A phenylalanine set in a loop, flanked by other nonpolar side chains, marks the binding site on the target, a bacterial polymerase nucleotidyl transferase domain-containing protein. The binder is a helical minibinder of 79 residues. However plausible, all structures and binding effects described here are computed, not measured.

Target sequence: MLTSGEILTFLRNNKLTLKNKYFVTEIGLFGSFARDEQNENSDIDFLVIFEPDTPDLYSVEKELKEYLKNHFNREVDISAKKWINPVFKPLILKEAVYA

Starting binder: DSPEEEAREYRRRNQRRLVSKTYRRLARENPGEAAEIIERYKRKLEEGDFESEEERELYEMMYTLALRLAIRVAREEAQ

Co-folded model of the target and the binder:
């Protein structure tokens, strides 16, 4: 079964691609994988910081989502840290694990 | 659409997705904290001290979604 350790290892090994192709400066996990509560059907929740002024962020997120989905062969969600609502942000940051 | 409008729609969609997943889990596992979240949104909306109409609309959407999810979770737990 896929683990947070395996995901983080992939992210660390591919930081140049994430930066150069997808404008990612930091990336981590939250949700079930960050808590080690995942199952065979769990989505992977990525917490992402993009380079400032990334153009067409909607398209960039979509491409990043497909890249990660194709590698891990399961649903993924991309959440940009900058845009997380302040009421929810502490909940997410408390459990986040970064690559 | 302008770059600003695209960013706005991305943010709204991202927040809706995040709230749906996060709040639903919180409501099941920590009902007291989930209730606090709803009270924070309610207080923010009552104060009306928003920097823009866009900000107010986002908080209203988040409150409505969280409240609807809390009711749904409560119904599921009652069965």
């Amino acid at each position: 079964m896929l683990t947070s350790g395996e995901i983080l290892t992939f992210l660390r090994n591919n930081k140049l691609t994430l930066k150069n192709k997808y404008f990612v400066t930091e990336i981590g996990l939250f949700g079930s994988f960050a808590r080690d509560e995942q199952n065979e059907n769990s989505d992977i929740d990525f917490l992402v910081i993009f380079e400032p002024d990334t153009p067409d962020l909607y398209s960039v997120e979509k491409e990043l989502k497909e890249y990660l989905k194709n590698h891990f062969n399961r649903e993924v969600d991309i959440s940009a840290k900058k845009w997380i609502n302040p009421v929810f942000k502490p909940l997410i940051l408390k459990e986040a694990v970064y690559a | 659409d302008s770059p600003e409008e695209e960013a706005r729609e991305y943010r709204r969609r991202n927040q809706r997705r995040l709230v749906s997943k996060t709040y639903r889990r919180l409501a099941r596992e920590n009902p007291g904290e989930a209730a606090e979240i709803i009270e924070r949104y309610k207080r923010k909306l009552e104060e009306g001290d928003f920097e823009s109409e866009e900000e107010r609309e986002l908080y209203e959407m988040m409150y409505t979604l969280a409240l609807r999810l809390a009711i749904r979770v409560a119904r599921e737990e009652a069965q």

That phenylalanine is the target's Phe88, which follows a loop running from Ile84 to Val87. The site also includes the aromatic Tyr58 and Trp83 and the acidic Asp45, Glu61 and Asp77. The binder's first helix spans these regions, while its second and third helices meet the loop. Each mutant is made from the working design, the best sequence so far, and compared with it. All substitutions are in the binder.

The first mutant changes tyrosine 10 to isoleucine. The tyrosine, in the first helix, lies against the target's Leu57, Tyr58 and Glu61 and hydrogen-bonds to Glu61. Predicted affinity falls, and the tyrosine stays. No reliable bound arrangement emerges, so the cause can only be inferred: isoleucine has neither a broad ring for packing nor a hydroxyl for hydrogen bonding.

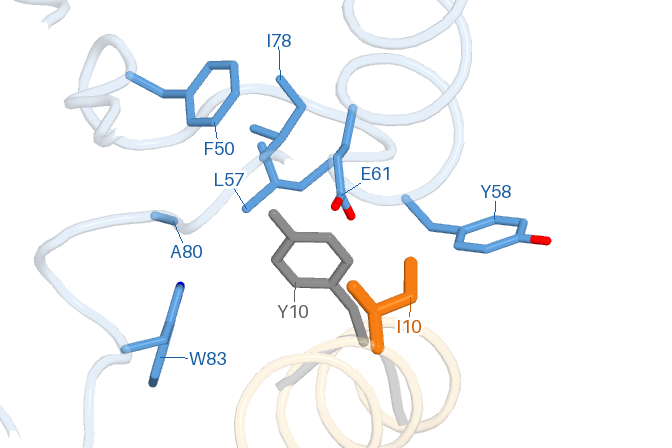
Tyrosine 10 to isoleucine, overlaid on the earlier pose near Leu57, Tyr58 and Glu61, with the old side chain gray, the new one orange and target residues blue. Here and below, any dashes link polar atoms that lie close in one sampled model; the discussion ignores those that don't recur across predictions.

In the second helix, isoleucine 37 to arginine replaces a side chain resting on the target's Val87 and Phe88. The mutant is predicted to bind worse and is set aside. Its placement on the target is uncertain, but these nonpolar neighbours would probably offer a charged group little in exchange for the water it sheds.

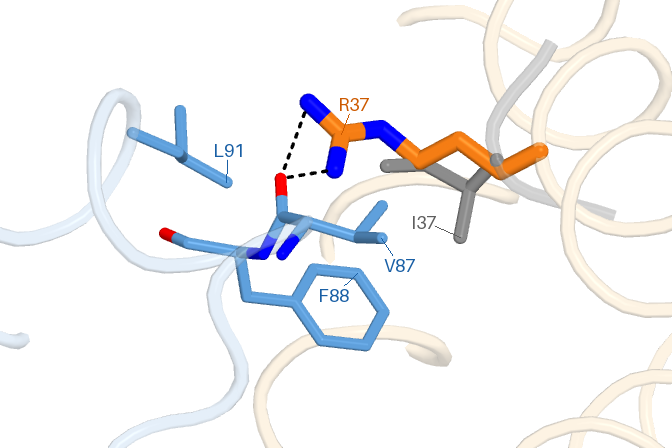
Isoleucine 37 to arginine, with the target's Val87, Phe88 and Leu91.

Methionine 62 to serine shortens a third-helix residue that touches the target's Asn85. Computed binding is about the same, and methionine remains. Serine only grazes Asn85, and the binder's Gln15 loses its hydrogen bonds to the target backbone, while its Tyr59 gains contact with the target's Val87. Either the changes offset one another or methionine contributes little here.

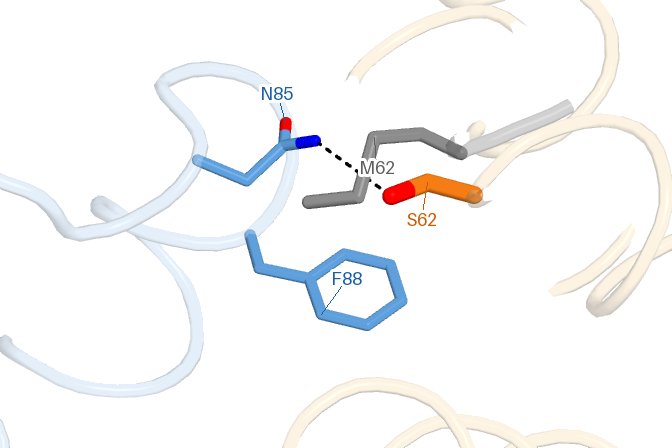
Methionine 62 to serine, beside the target's Asn85 and Phe88.

A double mutant in the first helix combines arginine 11 to methionine with glutamine 15 to proline. Arg11 leans on the target's Trp83, while Gln15 touches Ile84 and Asn85 and hydrogen-bonds to the backbone of Trp83 and Asn85. The pair underperforms in silico, gives no dependable pose and is dropped. Proline cannot make those bonds and tends to disrupt helices, though its effect cannot be separated from the loss of arginine.

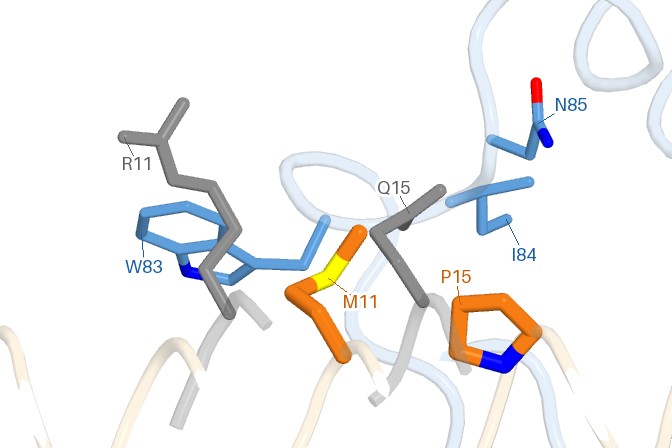
Arginine 11 to methionine and glutamine 15 to proline, with the target's Trp83, Ile84 and Asn85.

Another pairs arginine 13 to isoleucine with glutamine 15 to histidine. Arg13 has no consistent partner on the target, whereas Gln15 holds the backbone around the loop. Computed binding goes down, and neither substitution is kept. The complex is too uncertain to read contacts from. A rigid imidazole may fail to reproduce the amide's hydrogen bonds, but an indirect effect of position 13 is also possible.

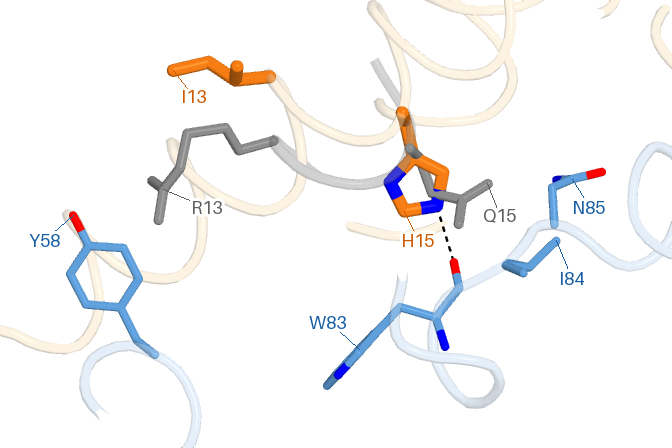
Arginine 13 to isoleucine and glutamine 15 to histidine, with the target's Tyr58, Trp83, Ile84 and Asn85.

Glutamate 33 to leucine alters a second-helix residue that only brushes the target's Leu91 and Lys94. The modelled interface deteriorates, with no well-defined binding position, so glutamate is retained. Such light contacts do not explain the result, although removing a negative charge near Lys94 may cost some attraction.

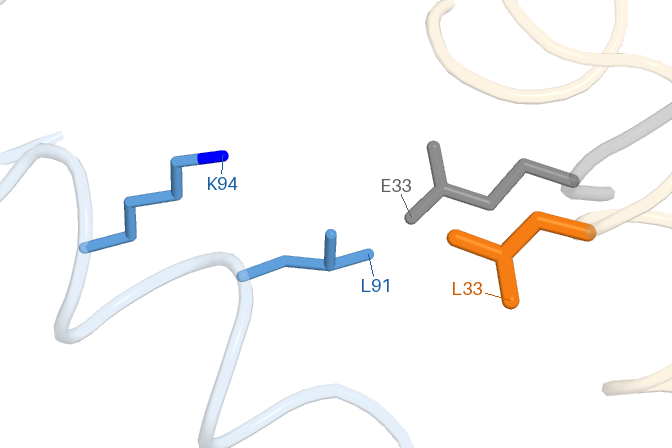
Glutamate 33 to leucine, near the target's Leu91 and Lys94.

Threonine 22 to serine removes a methyl group from a first-helix residue lying against the target's Phe88. This mutant is predicted to bind worse and is discarded. It cannot be placed with confidence, but since serine preserves the hydroxyl, lost nonpolar packing is a reasonable explanation.

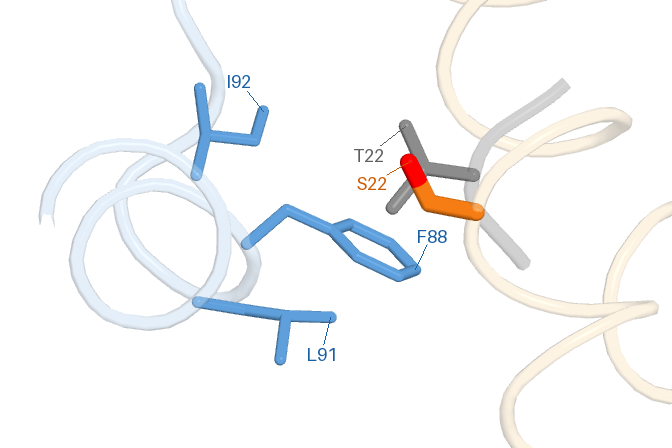
Threonine 22 to serine, with the target's Phe88, Leu91 and Ile92.

Methionine 62 to leucine revisits the contact with the target's Asn85. Predicted affinity rises sharply, and the mutant becomes the working design. Leucine touches the same asparagine, and the contacts that change lie elsewhere. The binder's Thr22 reaches the target's Ile92 and its Glu33 forms a salt bridge with Lys94, although its Tyr10 loses the hydrogen bond to Glu61. Leucine is less flexible than methionine and well suited to a helix, so it may seat the whole binder more favorably.

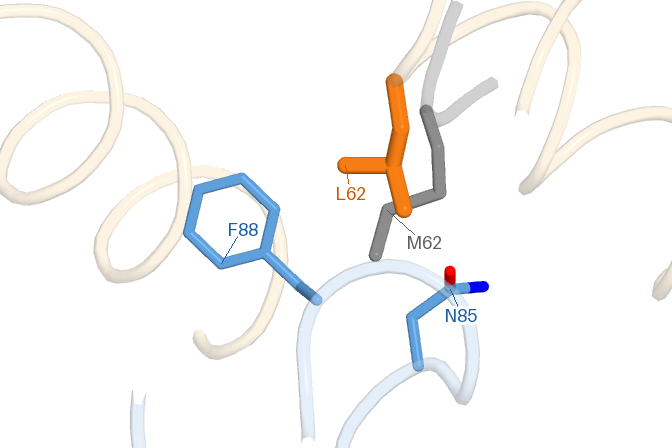
Methionine 62 to leucine, beside the target's Asn85 and Phe88.

Leucine 18 to phenylalanine enlarges a first-helix side chain nestled among the target's Phe30, Ile84 and Ile92. Computed binding drops steeply, and leucine stays. The ring keeps those partners and adds Phe88, but the binder's Gln15 loses its contact with Ile84 and its bond to the Asn85 backbone, and Thr22 parts from the target's Leu91. The ring probably fits the hollow poorly and displaces its neighbours, so an added contact need not be a gain.

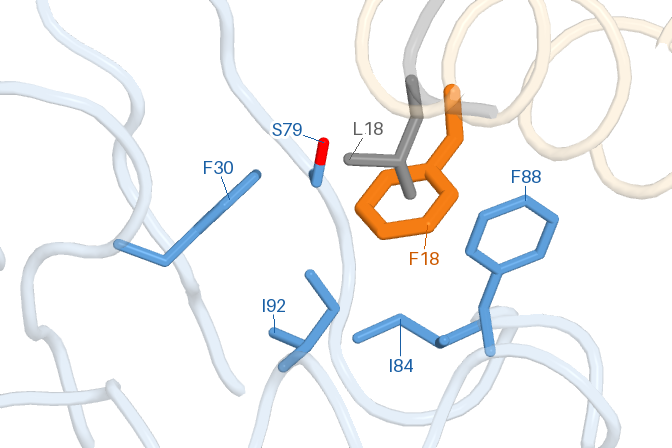
Leucine 18 to phenylalanine, among the target's Phe30, Ile84, Phe88 and Ile92.

Farther along that helix, leucine 26 to lysine changes a residue touching the target's Leu91. The mutant underperforms in silico and is not adopted. Lysine still meets Leu91, but the salt bridge from the binder's Glu33 to the target's Lys94 disappears. The new positive charge may repel Lys94 or compete for the glutamate.

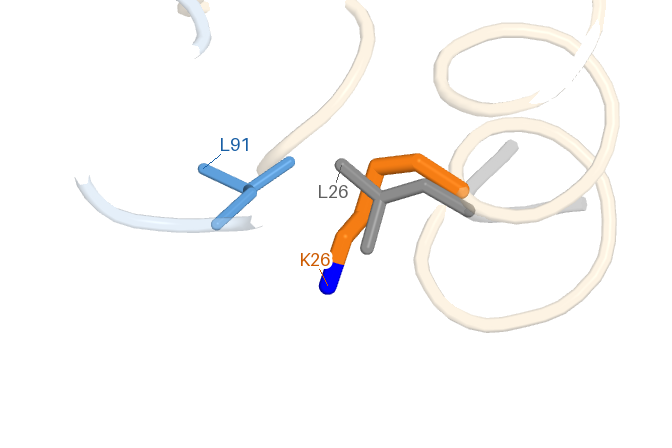
Leucine 26 to lysine, with the target's Leu91.

Leucine 62 to histidine exchanges the aliphatic side chain against the target's Asn85 for a polar ring. The result is predicted to bind far worse, and leucine is kept. Histidine still touches Asn85, yet the binder's Gln15 and Tyr41 both lose hydrogen bonds to that residue, and Gln15 no longer rests on the target's Ile84. The ring seems to disturb the network around the loop.

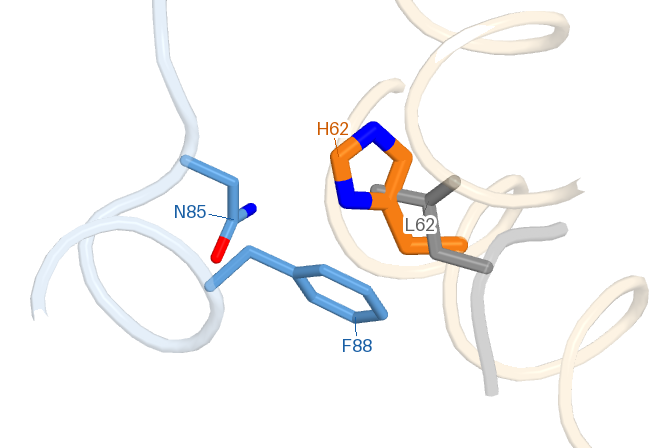
Leucine 62 to histidine, beside the target's Asn85 and Phe88.

Valine 19 to phenylalanine enlarges a first-helix residue in contact with the target's Phe88. The modelled interface improves, and the substitution joins the working design. The new ring meets Phe88, as the binder's Leu18 now does, while its Tyr23 moves off it. The binder's Leu26 and Glu33 also lose their links to Leu91 and Lys94. Broader nonpolar coverage of Phe88 plausibly outweighs these losses.

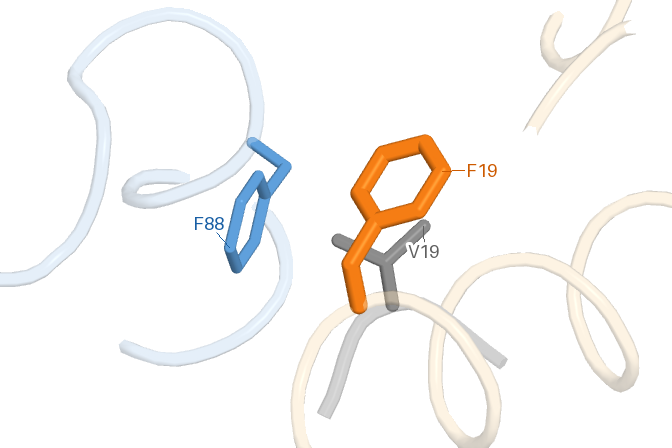
Valine 19 to phenylalanine, with the target's Phe88.

Glutamine 15 to asparagine comes together with phenylalanine 19 to leucine. At this stage Gln15 hydrogen-bonds only to the backbone of the target's Trp83, and Phe19 lies on Phe88. Computed binding goes up, and both substitutions are carried forward. Asn15 bonds to the backbone of both Trp83 and Asn85 and joins Leu19 against Phe88. The binder also gains hydrogen bonds from Tyr10 to the target's Ile78 backbone and from Asn14 to Ser79, plus a salt bridge from Arg11 to Glu61, while losing that from Lys21 to Asp77. The smaller side chains may let the helix settle closer, but neither can be credited alone.

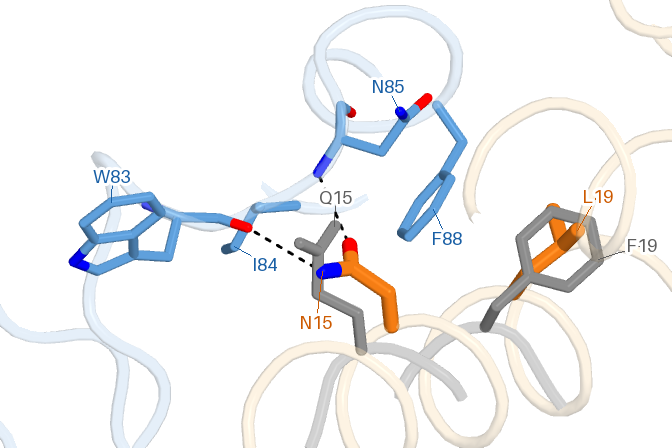
Glutamine 15 to asparagine and phenylalanine 19 to leucine, with the target's Trp83, Ile84, Asn85 and Phe88.

Leucine 19 to tyrosine returns an aromatic ring to the position facing the target's Phe88. Predicted affinity falls markedly, so leucine remains. Tyrosine maintains the contact, but the binder loses its links from Glu6 to Tyr58, Tyr10 to the Ile78 backbone and Arg11 to Glu61. Because phenylalanine is favorable in the earlier setting, a ring as such is unlikely to be the problem. The hydroxyl may be costly to bury, or the arrangement with Asn15 may leave less room.

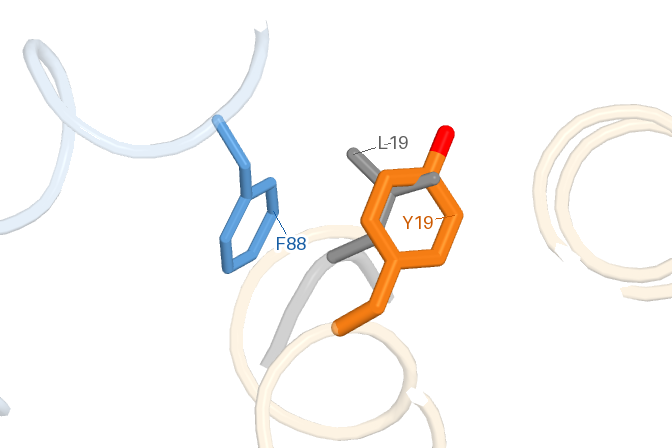
Leucine 19 to tyrosine, with the target's Phe88.

Alanine 7 to leucine is combined with leucine 18 to methionine, both in the first helix. Ala7 touches the target's Tyr58, and Leu18 sits among Phe30, Ile84, Phe88 and Ile92. The modelled interface deteriorates, and the pair is rejected. Leu7 meets the target's Trp83 instead, while Met18 trades Ile92 for Ser79. Salt bridges from the binder's Arg11 and Arg17 to Glu61 and Asp45 are lost. Either substitution could have shifted the helix.

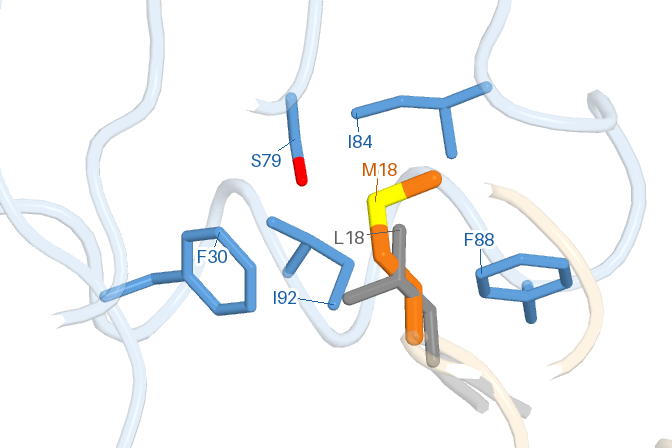
Leucine 18 to methionine, among the target's Phe30, Ser79, Ile84, Phe88 and Ile92.

Leucine 62 to isoleucine moves the branch point of the side chain resting on the target's Asn85. The mutant underperforms by a wide margin in silico, with no trustworthy pose, and leucine stays. As the two are isomers, the position appears sensitive to shape. Branching next to the backbone may crowd neighbours or strain the third helix.

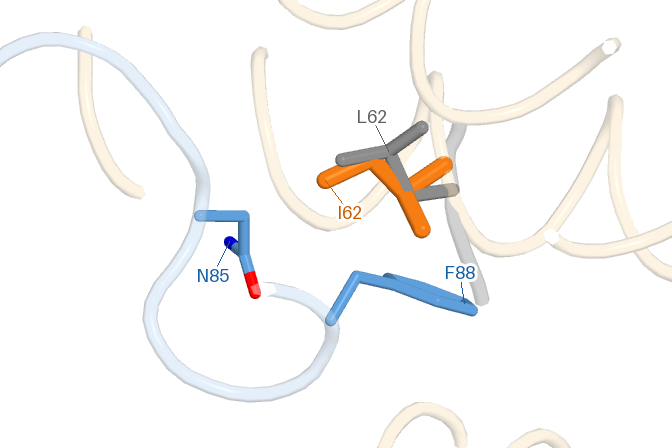
Leucine 62 to isoleucine, beside the target's Asn85 and Phe88.

Glutamate 6 to lysine accompanies tyrosine 59 to histidine. Glu6, in the first helix, contacts the target's Tyr58, and Tyr59, in the third, contacts Asn85. The combination is predicted to bind worse and is not kept. Lys6 has no stable partner, and His59 merely skims the target's Asn85, Pro86 and Val87. The binder's Tyr10 gains contacts, but its Ala7 leaves Tyr58 and its Arg11 loses the bridge to Glu61. Looser packing at either substituted position could be responsible.

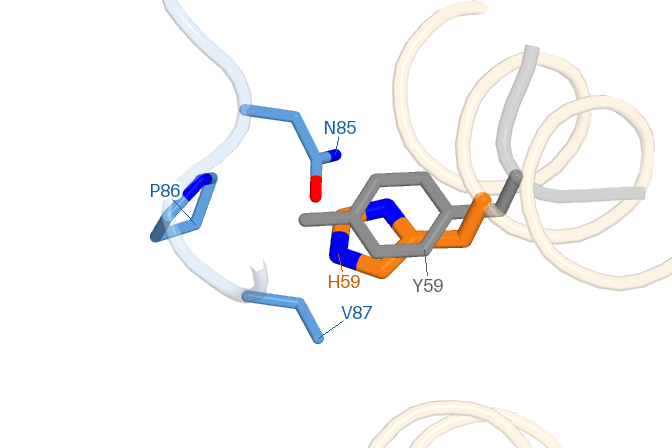
Tyrosine 59 to histidine, near the target's Asn85, Pro86 and Val87.

Glutamate 6 to aspartate and glutamate 33 to aspartate shorten two acidic side chains. Glu6 lies against the target's Tyr58, and in the working design Glu33 again pairs with Lys94. Predicted affinity is essentially unchanged, and both glutamates remain. Asp6 still reaches Tyr58, whereas Asp33 makes no lasting contact. This suggests that the salt bridge is dispensable, at least while a negative charge stays nearby.

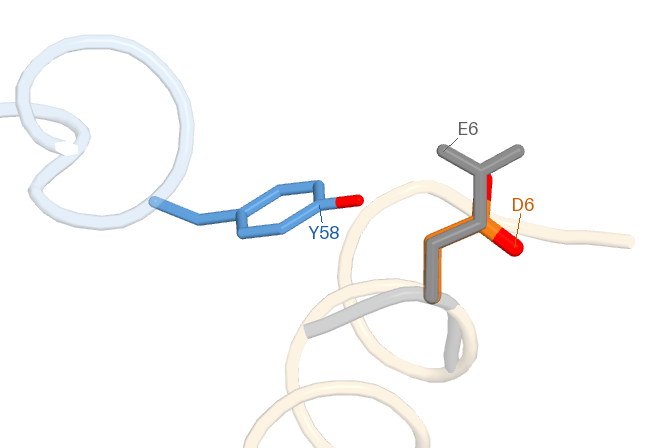
Glutamate 6 to aspartate, with the target's Tyr58.

The best design overall carries glutamine 15 to asparagine, valine 19 to leucine and methionine 62 to leucine. It is predicted to bind far better than the starting binder, and its interface is modelled with confidence.

Final binder: DSPEEEAREYRRRNNRRLLSKTYRRLARENPGEAAEIIERYKRKLEEGDFESEEERELYEMLYTLALRLAIRVAREEAQ

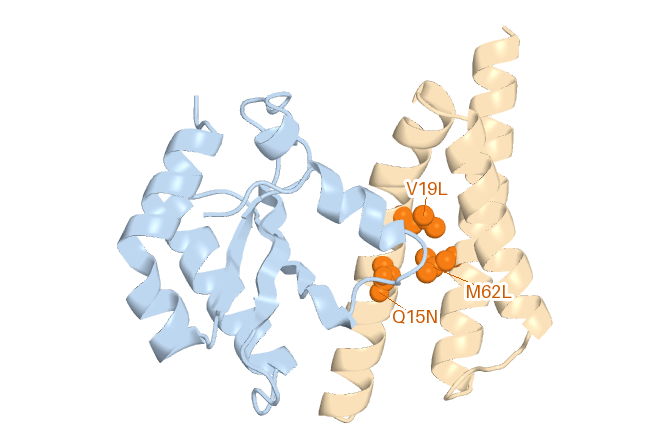
The final complex, with the target pale blue, the binder pale orange and side chains that differ from the start as orange spheres.

Against this target, the predictions favor a first helix that covers Phe88 and its nonpolar neighbours with closely fitting side chains: leucine at binder positions 18, 19 and 26, and threonine at 22. Phenylalanine at 19 also outperforms valine in silico. At the target's loop they favor an amide at 15 that bonds to the backbone, best seen as asparagine alongside Leu19, with isoleucine at 37 against Val87 and, most clearly, leucine at 62 against Asn85. Tyrosine at 10 supplies packing and a hydrogen bond, and an acidic residue suits 33. In the final model, the binder's Arg11, Arg17 and Lys21 complement the target's Glu61, Asp45 and Asp77, although their individual contributions are untested.

The predictions disfavor positive charge at binder positions 26 and 37, leucine at 33, phenylalanine at 18, tyrosine at 19, smaller side chains at 10 and 22, and histidine or isoleucine at 62. Proline and histidine at 15 are suspect, though each appears only with another substitution. Overall, they favor side chains that fit the nonpolar surface while preserving the hydrogen bonds around the target's Asn85.